# Changing an antibody Fv against a colicin D immunity domain

The target was a colicin D immunity protein domain-containing protein from Denitrovibrio: MDVFDKMLKEAIRAARDEDLPDSVLEQIKYIYDNKTKFTDISLIDELVERLEDYEPFADVGCGNESYSTADVKRAVENILSR

The starting binder was an antibody Fv: VH: QVQLQESGPGLVKPSETLSLTCTVSGGSVSDSNYLWGWIRQPPGKGLEWIGSIYGGRLTDYNPSLKSRVTISVDTSKNQFSLKMNSMTAADTAVYYCARRDLRVVIDSGGKPKQKDDYWGQGTLVTVSS VL: QSALTQPPSVSGAPGQRVAISCTGSSANSRRGHRVHWYQQLPRTAPKLLIYGADRRPSGVPDRFSGSQSGTSASLVITGLQPEDEADYFCQSYDDSLSALVFGTGTKVTVL

Co-folded model of the target and the binder:
């Protein structure tokens, strides 16, 4: 699976199910629509990892790591600032 | 104000391909704020997600159906469509098209705005034995 | 195949409280995805009733409320009205199935 396709699928899931902010989703759409400009795949992989474990509403007590909205925003900013 | 309308045959023979179209009015099928989906419901039973298309960019399918399902978009007619191959009696159901709002817009008070969800009226597809 | 289990039916007299559970399968990993609820009146399309576990769309009365803890969610109807007689479905994303899934459905009967 194309890593950009995976990025967008996870962002859609996060928006649908975890209320990922529209401004963040818009930035991810921009990356997807302009993927030839974003050649550092390791930064895309990092964003995907944070989207997969994005749980801004998760209850405490699970012991597992999760990523906040701020964590996802930072991964997006790293891609856009390159 | 957005309306979704399913169209297609109500009767399909076993082994044949179902083809349904959802016509969208009051909005654009390529609008990236929305997820456009197909859902079905066998008579007297629950709902099953078939697949969705996101803003004309990316399709996502229920893996249990993926081998025989295709969802496509015709932006010039503002429509999205479902094709399902190899129909059997188990595929007899009401088929719905639907739009889900993905937006999470935070108002000036820091609270998310409401979301809306639209469904077509549904169309019964019977697979003859 | 549904990963979300609901009781087949619940009933109550007008004015009473009913609750509908929605329980995920044991295959849910380390997080529960947000649960949404749909109301389906007889012979109509489903209508979004609760999204994001506990949020009401415009036009949904405040006698409908939702809650969620992990893979378990609940829809509560207080002040039950005759027009609340319908089928209710929870809906979420299931990681193990890689699919949107709906619950088995609950028929609410108003006595």
């Amino acid at each position: 699976m194309d890593v950009f396709d995976k990025m967008l699928k996870e962002a859609i899931r996060a928006a649908r199910d975890e209320d990922l902010p529209d401004s963040v989703l818009e930035q991810i759409k921009y990356i997807y629509d302009n993927k030839t400009k974003f050649t550092d795949i390791s930064l895309i992989d990092e964003l995907v990892e944070r989207l997969e474990d994005y749980e801004p509403f998760a209850d405490v007590g699970c012991g597992n790591e999760s990523y906040s909205t701020a964590d996802v925003k930072r991964a997006v900013e790293n891609i856009l600032s390159r | 104000q957005v309306q979704l309308q399913e169209s297609g045959p109500g009767l399909v023979k076993p082994s044949e391909t179902l083809s349904l179209t959802c016509t969208v009015s009051g909005g654009s099928v390529s609008d990236s704020n929305y997820l456009w989906g197909w859902i079905r419901q066998p008579p007297g039973k629950g709902l099953e997600w078939i697949g969705s298309i996101y803003g004309g960019r990316l399709t996502d399918y229920n893996p249990s159906l993926k081998s025989r399902v295709t969802i496509s978009v015709d932006t010039s007619k503002n429509q999205f469509s479902l094709k399902m191959n190899s129909m059997t009696a188990a595929d007899t159901a009401v088929y719905y098209c639907a739009r889900r709002d993905l937006r999470v817009v935070i108002d000036s008070g820091g609270k998310p705005k409401q979301k809306d969800d639209y469904w077509g009226q549904g169309t019964l597809v019977t697979v003859s034995s | 195949q549904s990963a979300l289990t609901q009781p087949p039916s619940v009933s109550g007299a007008p004015g009473q409280r009913v609750a509908i559970s929605c329980t995920g399968s044991s295959a849910n990993s380390r997080r529960g995805h947000r649960v949404h609820w749909y109301q389906q009146l007889p012979r109509t399309a489903p209508k979004l009733l609760i999204y994001g576990a506990d949020r009401r769309p415009s036009g949904v009365p405040d006698r409908f409320s939702g809650s969620q803890s992990g893979t378990s969610a609940s829809l509560v109807i207080t002040g039950l009205q005759p027009e609340d007689e319908a089928d209710y479905f929870c809906q979420s994303y299931d990681d193990s199935l890689s699919a949107l899934v709906f619950g088995t459905g609950t028929k609410v009967t108003v006595l």

The site combined the target's hydrophobic Leu8 and Ile12 with basic Lys9, Arg13, Arg16 and Lys29, all on helices. Nearby lay acidic patches around Asp17–Asp22 and Glu52–Glu55. Residues are numbered sequentially along each chain, without an antibody numbering scheme. All structures and binding outcomes here were computed rather than measured.

## Light-chain Arg34→Ile and Tyr93→Phe

Light-chain Arg34 rested against target Asp17, Glu18 and Phe57, and light-chain Tyr93 against target Arg13. The computed result of changing both was weaker binding, so the starting design remained the running best.

Ile34 touched target Glu18, Asp19 and Phe57, while Phe93 touched Arg13 and Asp17. Removing a positive charge beside acidic residues may have hurt, though the changes were not separated.

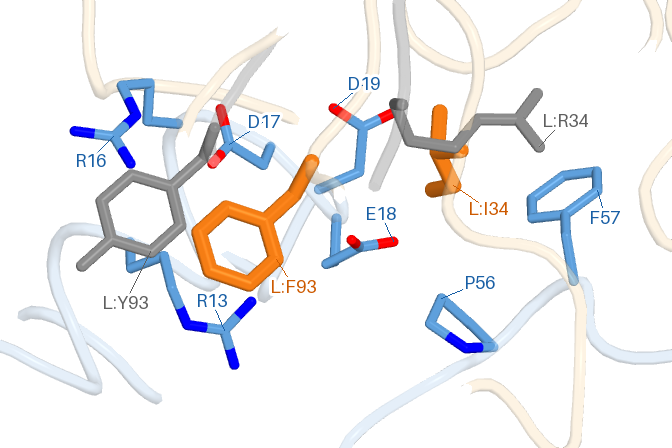
Light-chain Arg34→Ile and Tyr93→Phe near target Arg13, Glu18 and Phe57, with old side chains gray, new ones orange and target residues blue. Dashes in these pictures mark polar contacts in a single prediction; the description keeps to bonds found in a majority of the models.

## Heavy-chain Tyr54→Lys and Arg103→Phe

Heavy-chain Tyr54 lay against target Leu8, Ile12 and Lys29, and heavy-chain Arg103 against target Asp22. After these changes, predicted affinity was far lower.

The variant had no reliable pose. Plausibly, lysine was repelled by target Lys29, or phenylalanine was a poor partner for Asp22.

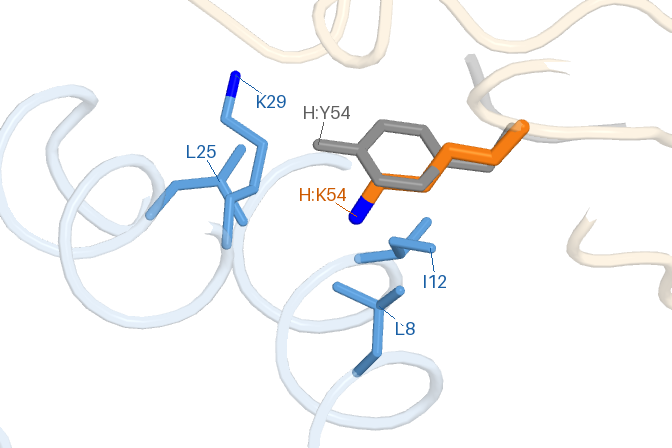
Heavy-chain Tyr54→Lys, overlaid on the earlier pose, with target Leu8, Ile12 and Lys29.

## Heavy-chain Leu35→Phe and Leu58→Glu, light-chain Arg34→Lys

Heavy-chain Leu35 touched target Ile12, heavy-chain Leu58 covered target Asp5, Leu8 and Lys9, and light-chain Arg34 met target Asp17, Glu18 and Phe57. Modelled binding showed a large loss relative to the running best.

No dependable pose emerged. Glutamate beside target Asp5 and Leu8 was one suspect, combining charge repulsion with lost hydrophobic contact.

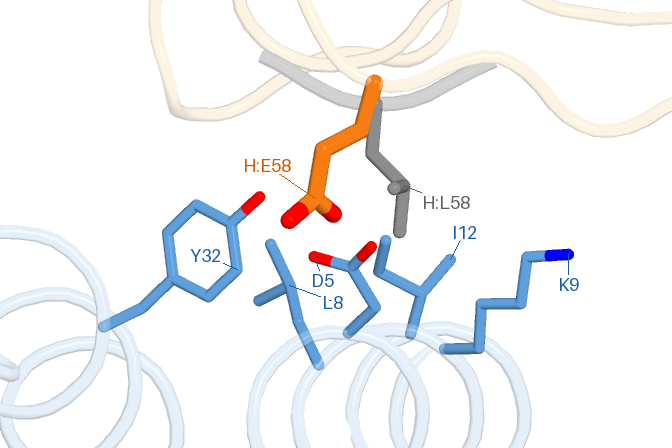
Heavy-chain Leu58→Glu, overlaid on the earlier pose, with target Asp5, Leu8 and Lys9.

## Heavy-chain Ile106→Tyr, light-chain Gly32→Ser

Heavy-chain Ile106 had no stable target contact, and light-chain Gly32 only grazed target Glu18. Tighter binding was computed for this pair, which became the running best.

Tyr106 made no lasting contact either, and Ser32 brushed target Glu18 and Glu55. These contacts did not explain the gain, although replacing glycine can stiffen a loop.

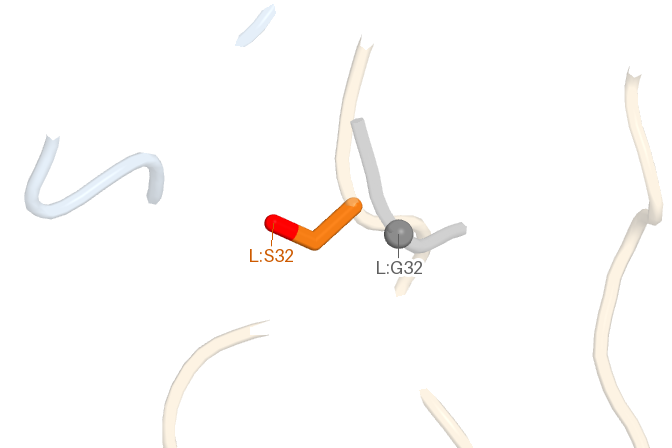
Light-chain Gly32→Ser, with no target residue close enough to draw.

## Heavy-chain Leu102→His

Heavy-chain Leu102, in CDR-H3, nestled among target Ile12, Ala15, Arg16 and Leu25. After this single change, predicted affinity was much lower.

Of those partners, histidine kept only Ile12, and heavy-chain Ser32 lost its hydrogen bond to target Lys29. A flat, polar ring probably fitted this largely hydrophobic hollow less well than leucine.

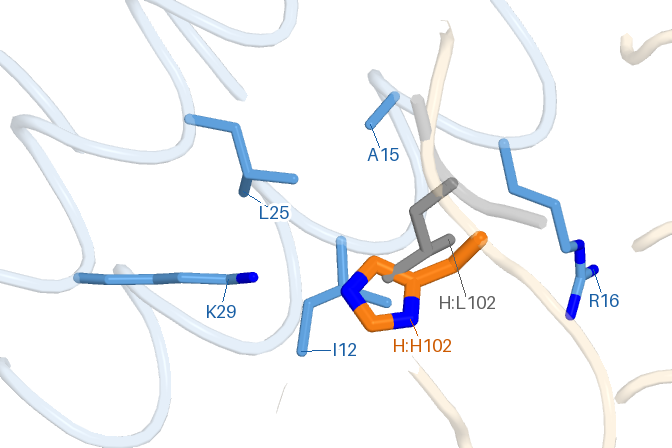
Heavy-chain Leu102→His with target Ile12, Ala15, Arg16 and Leu25.

## Heavy-chain Leu102→Met, light-chain Arg30→Lys

Heavy-chain Leu102 occupied that same hollow, while light-chain Arg30 now only skimmed target Asp53. For this variant, modelled binding fell behind the running best.

Methionine kept target Ile12, Ala15 and Arg16 but missed Leu25, and Lys30 grazed target Glu55. Hydrophobicity alone may not have sufficed at position 102, though the lysine could also have contributed.

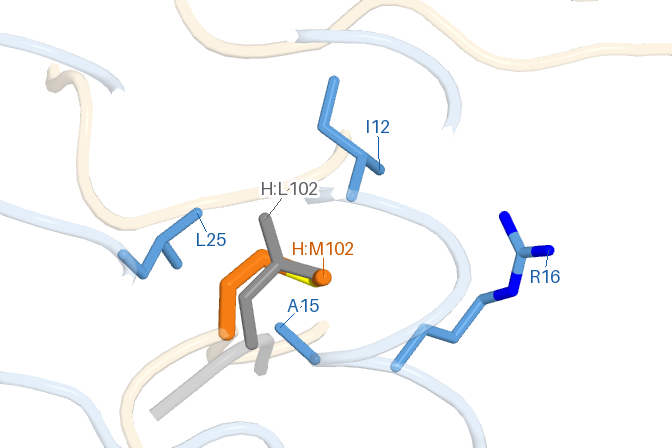
Heavy-chain Leu102→Met with target Ile12, Ala15, Arg16 and Leu25.

## Light-chain Leu100→Ile

Light-chain Leu100, in CDR-L3, leaned on target Arg16. The calculation gave tighter binding for the change, and it was carried forward.

Isoleucine leaned on the same arginine, so the contacts offered no explanation. Branching closer to the backbone may have improved the fit or steadied the loop.

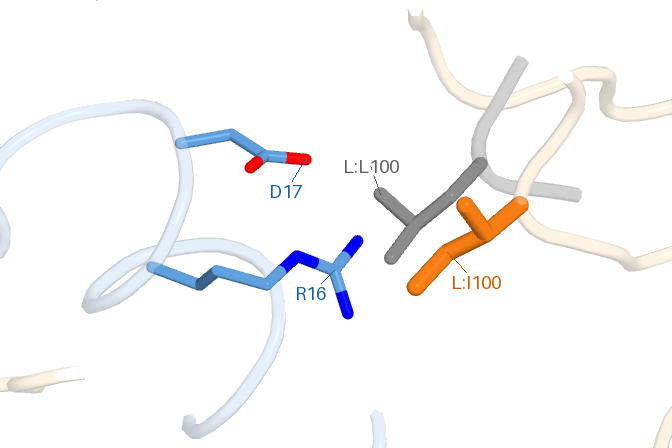
Light-chain Leu100→Ile with target Arg16 and Asp17.

## Heavy-chain Leu102→Gln, light-chain Tyr93→Ser

Heavy-chain Leu102 contacted target Ile12, Arg16 and Leu25, and light-chain Tyr93 contacted target Arg13. With both replaced, predicted affinity dropped sharply.

Gln102 hydrogen-bonded to the backbone of target Ile12 but gave up leucine's packing. Ser93 kept Arg13 and hydrogen-bonded to target Arg16 and Asp17. The new polar bonds apparently could not make up for the lost nonpolar surface.

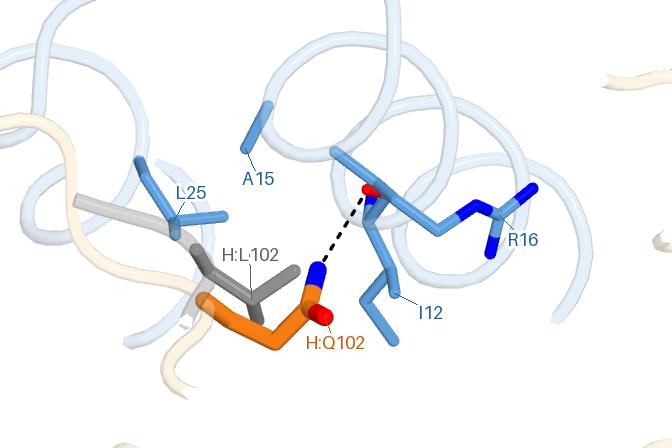
Heavy-chain Leu102→Gln with target Ile12, Arg16 and Leu25.

## Heavy-chain Tyr106→Ile, light-chain Ser32→Gly and Ala53→Gly

Heavy-chain Tyr106 and light-chain Ala53 had no persistent target contacts, while light-chain Ser32 brushed target Glu55. Modelled binding showed a loss against the running best.

Gly32 grazed target Glu18 and Glu55, and the other new residues made no stable contact. Neighboring light-chain Arg31 lost its salt bridge to target Glu18 and its backbone partner, Tyr54. Extra glycine may have loosened the loops, consistent with the earlier gain that this variant reversed.

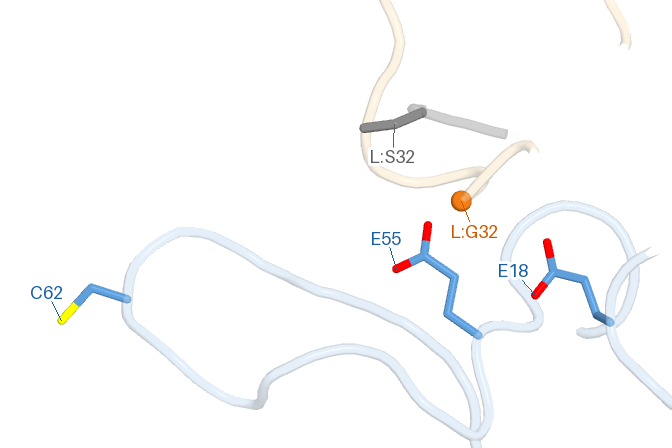
Light-chain Ser32→Gly with target Glu18 and Glu55.

## Light-chain Arg30→Met

In the running best, light-chain Arg30 formed salt bridges with target Glu52 and Asp53. Weaker binding was computed for the methionine variant.

Met30 found no steady partner, and light-chain Arg31 lost its salt bridge to target Glu18. With only one change made, the missing charge beside this acidic patch was the likely cause.

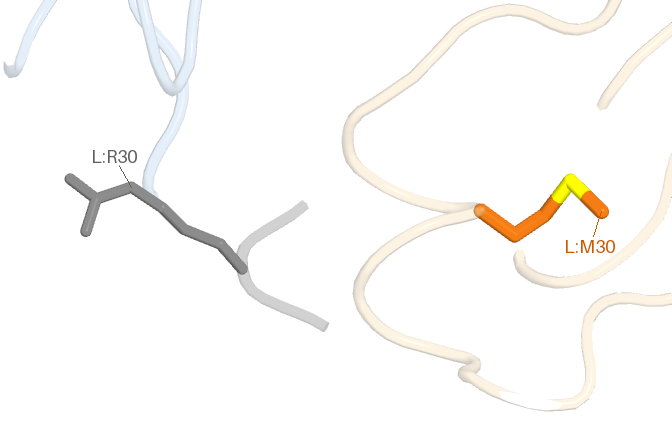
Light-chain Arg30→Met, with the old binder overlaid on the new pose and no target residue close enough to draw.

## Heavy-chain Arg103→Tyr, light-chain Arg31→Pro and Arg34→Lys

Heavy-chain Arg103 touched target Asp22. Light-chain Arg31 formed salt bridges with target Glu18 and Glu55, while light-chain Arg34 paired with Glu18 and touched Phe57. After these changes, predicted affinity was far lower.

Tyr103 reached target Asp22, Leu25 and Glu26, and Lys34 made a salt bridge to Asp19, but Pro31 lost touch with the target. Losing positive charge, or constraining CDR-L1 with proline, may have outweighed the added contacts.

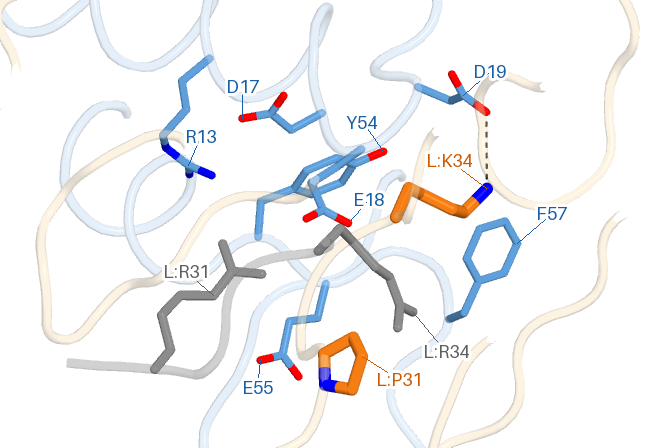
Light-chain Arg34→Lys and Arg31→Pro with target Glu18, Asp19, Glu55 and Phe57.

## Heavy-chain Arg57→Tyr, light-chain Arg34→Phe

Heavy-chain Arg57 lay against target Leu8 and Tyr32 and formed a salt bridge with Asp33. Light-chain Arg34 paired with target Glu18 and touched Phe57. The modelled result was a loss of binding relative to the running best.

Tyr57 retained only target Tyr32, while Phe34 spread across Glu18, Asp19, Pro56 and Phe57. Both arginines' salt bridges disappeared, and aromatic packing seemingly did not compensate.

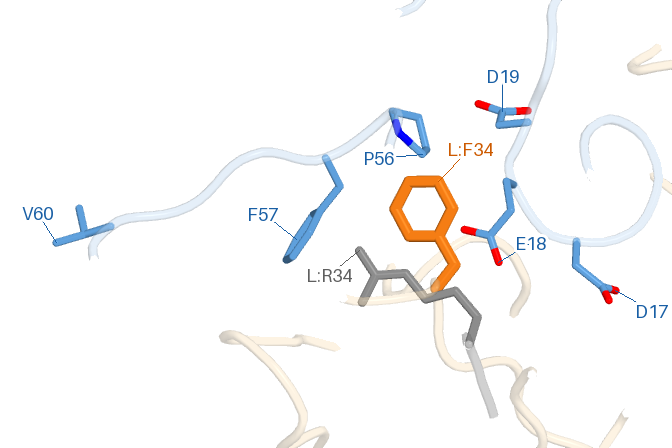
Light-chain Arg34→Phe with target Glu18, Asp19, Pro56 and Phe57.

## Heavy-chain Tyr54→Glu and Arg100→Gln

Heavy-chain Tyr54 contacted target Leu8 and Ile12 and hydrogen-bonded to Lys29, while heavy-chain Arg100 pressed against target Arg16. The pair of changes gave weaker computed binding.

Glu54 kept target Ile12 and formed a salt bridge with Lys29 but lost Leu8, and Gln100 only grazed Arg16. Variants with either charge at position 54 had now fared worse, suggesting that the ring mattered, though neither change was isolated.

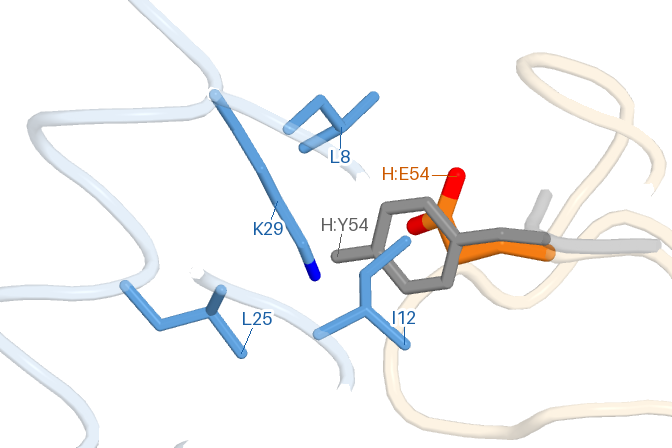
Heavy-chain Tyr54→Glu with target Leu8, Ile12 and Lys29.

## Heavy-chain Leu35→Glu, Arg100→Lys and Val105→Tyr

In the heavy chain, Leu35 touched target Ile12, Arg100 touched target Arg16, and Val105 had no regular partner. After the changes, predicted affinity was higher, and the variant became the running best.

Glu35 formed a salt bridge with target Arg16, Lys100 only brushed that arginine, and Tyr105 made no stable contact. Better charge matching around Arg16 was a plausible reason, but no single change could be credited.

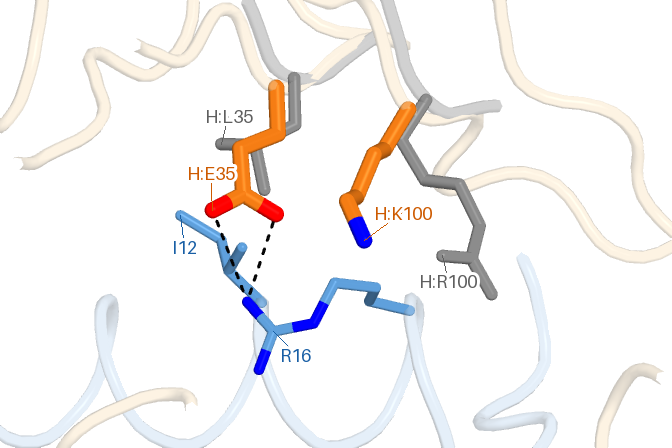
Heavy-chain Leu35→Glu and Arg100→Lys with target Ile12 and Arg16.

## Heavy-chain Gln114→Ser, light-chain Ser29→Ile

Neither heavy-chain Gln114 nor light-chain Ser29 held a steady target contact. Modelled binding showed a gain over the running best, and both changes were kept.

The replacements made no lasting contact either. However, light-chain Ser32 gained a backbone hydrogen bond to target Arg13 and contact with Asp53, and light-chain Arg31 moved clear of the like-charged Arg13. The benefit may have come indirectly, through loop positioning.

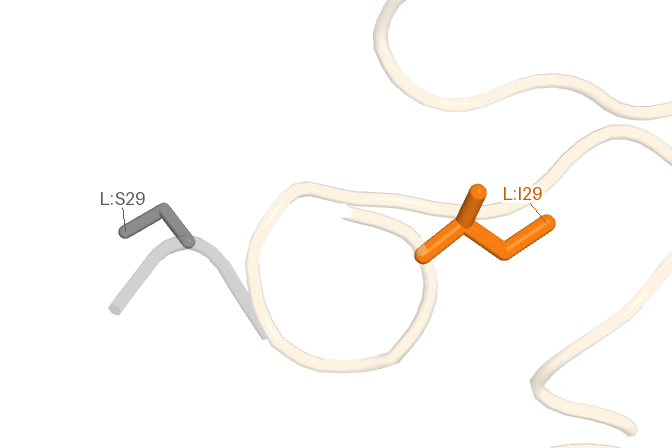
Light-chain Ser29→Ile, with the old binder overlaid on the new pose and no target residue close enough to draw.

## Heavy-chain Leu102→Ile and Lys115→Gln

Heavy-chain Leu102 sat against target Ile12 and Arg16, and heavy-chain Lys115 hydrogen-bonded to the backbone of target Ala15. Much weaker binding was computed for this variant.

Ile102 kept target Ile12 but traded packing on Arg16 for a hydrogen bond between backbones. Gln115 lost the Ala15 bond and merely grazed Arg16. Leucine's particular shape may have mattered, although the lost lysine could also explain the drop.

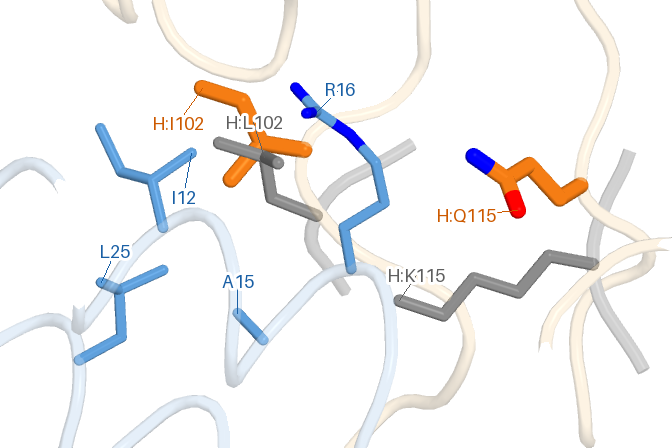
Heavy-chain Leu102→Ile and Lys115→Gln with target Ile12, Ala15 and Arg16.

## Heavy-chain Leu58→Asp, Tyr106→Arg and Pro112→Asn

In the heavy chain, Leu58 covered target Asp5, Leu8 and Lys9, Tyr106 skimmed target Pro21, and Pro112 touched target Asp19. Afterward, predicted affinity was far lower.

The pose was too uncertain to interpret. As with the earlier glutamate, an acid at position 58 may have clashed with target Asp5, but the CDR-H3 changes were also suspects.

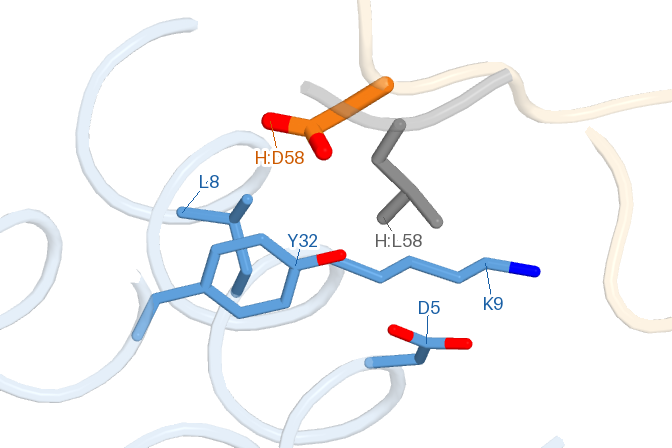
Heavy-chain Leu58→Asp, overlaid on the earlier pose, with target Asp5, Leu8 and Lys9.

## Heavy-chain Arg103→Val, light-chain Arg31→Gly

Heavy-chain Arg103 formed a salt bridge with target Asp22, and light-chain Arg31 rested on target Glu55. Modelled binding showed a large loss relative to the running best.

Val103 still touched Asp22 but could not pair with its charge, and Gly31 only brushed target Phe57. Removing arginines from acidic surroundings was again a likely cost.

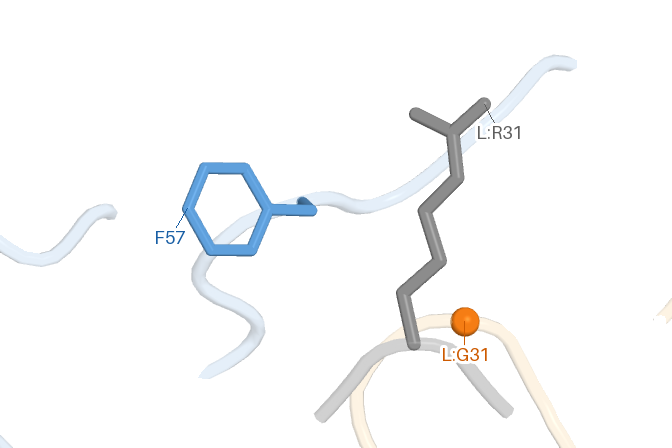
Light-chain Arg31→Gly with target Phe57, the old binder overlaid on the new pose.

## The final design

The best design was the variant that introduced heavy-chain Ser114 and light-chain Ile29: VH: QVQLQESGPGLVKPSETLSLTCTVSGGSVSDSNYEWGWIRQPPGKGLEWIGSIYGGRLTDYNPSLKSRVTISVDTSKNQFSLKMNSMTAADTAVYYCARKDLRVYYDSGGKPKSKDDYWGQGTLVTVSS VL: QSALTQPPSVSGAPGQRVAISCTGSSANIRRSHRVHWYQQLPRTAPKLLIYGADRRPSGVPDRFSGSQSGTSASLVITGLQPEDEADYFCQSYDDSLSAIVFGTGTKVTVL

It also carried heavy-chain Leu35→Glu, Arg100→Lys, Val105→Tyr and Ile106→Tyr, plus light-chain Gly32→Ser and Leu100→Ile. Its predicted binding was far stronger than the starting design's, with a confidently modelled interface.

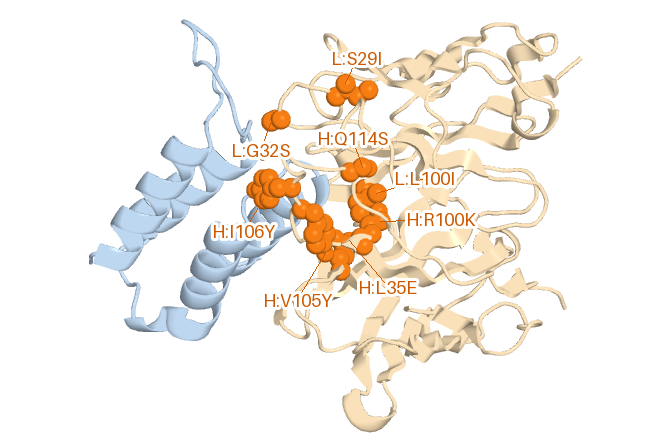
The final complex, with the target pale blue, the binder pale orange and side chains that differ from the start as orange spheres.

## What this target wants from a binder

The predictions favored hydrophobic packing around target Leu8 and Ile12, supplied by heavy-chain Tyr54, Leu58 and Leu102. Position 102 gave the clearest evidence: every variant replacing its leucine fared worse, including histidine alone. Beside target Arg16, they favored light-chain Ile100 and, as part of a group of changes, heavy-chain Glu35 and Lys100.

The target's acidic patches appeared to want arginines: heavy-chain Arg57 at Asp33, heavy-chain Arg103 at Asp22, light-chain Arg30 and Arg31 along Glu52–Glu55, and light-chain Arg34 at Glu18 and Asp19. Only Arg30 was tested alone.

The predictions argued against replacing those arginines, putting charges at heavy-chain positions 54 or 58, or trading the leucine at 102 for hydrogen bonds. They also favored keeping light-chain Ser32 and Ile29 and heavy-chain Tyr105, Tyr106 and Ser114, which arrived in improved variants with little direct contact and may have helped shape the loops.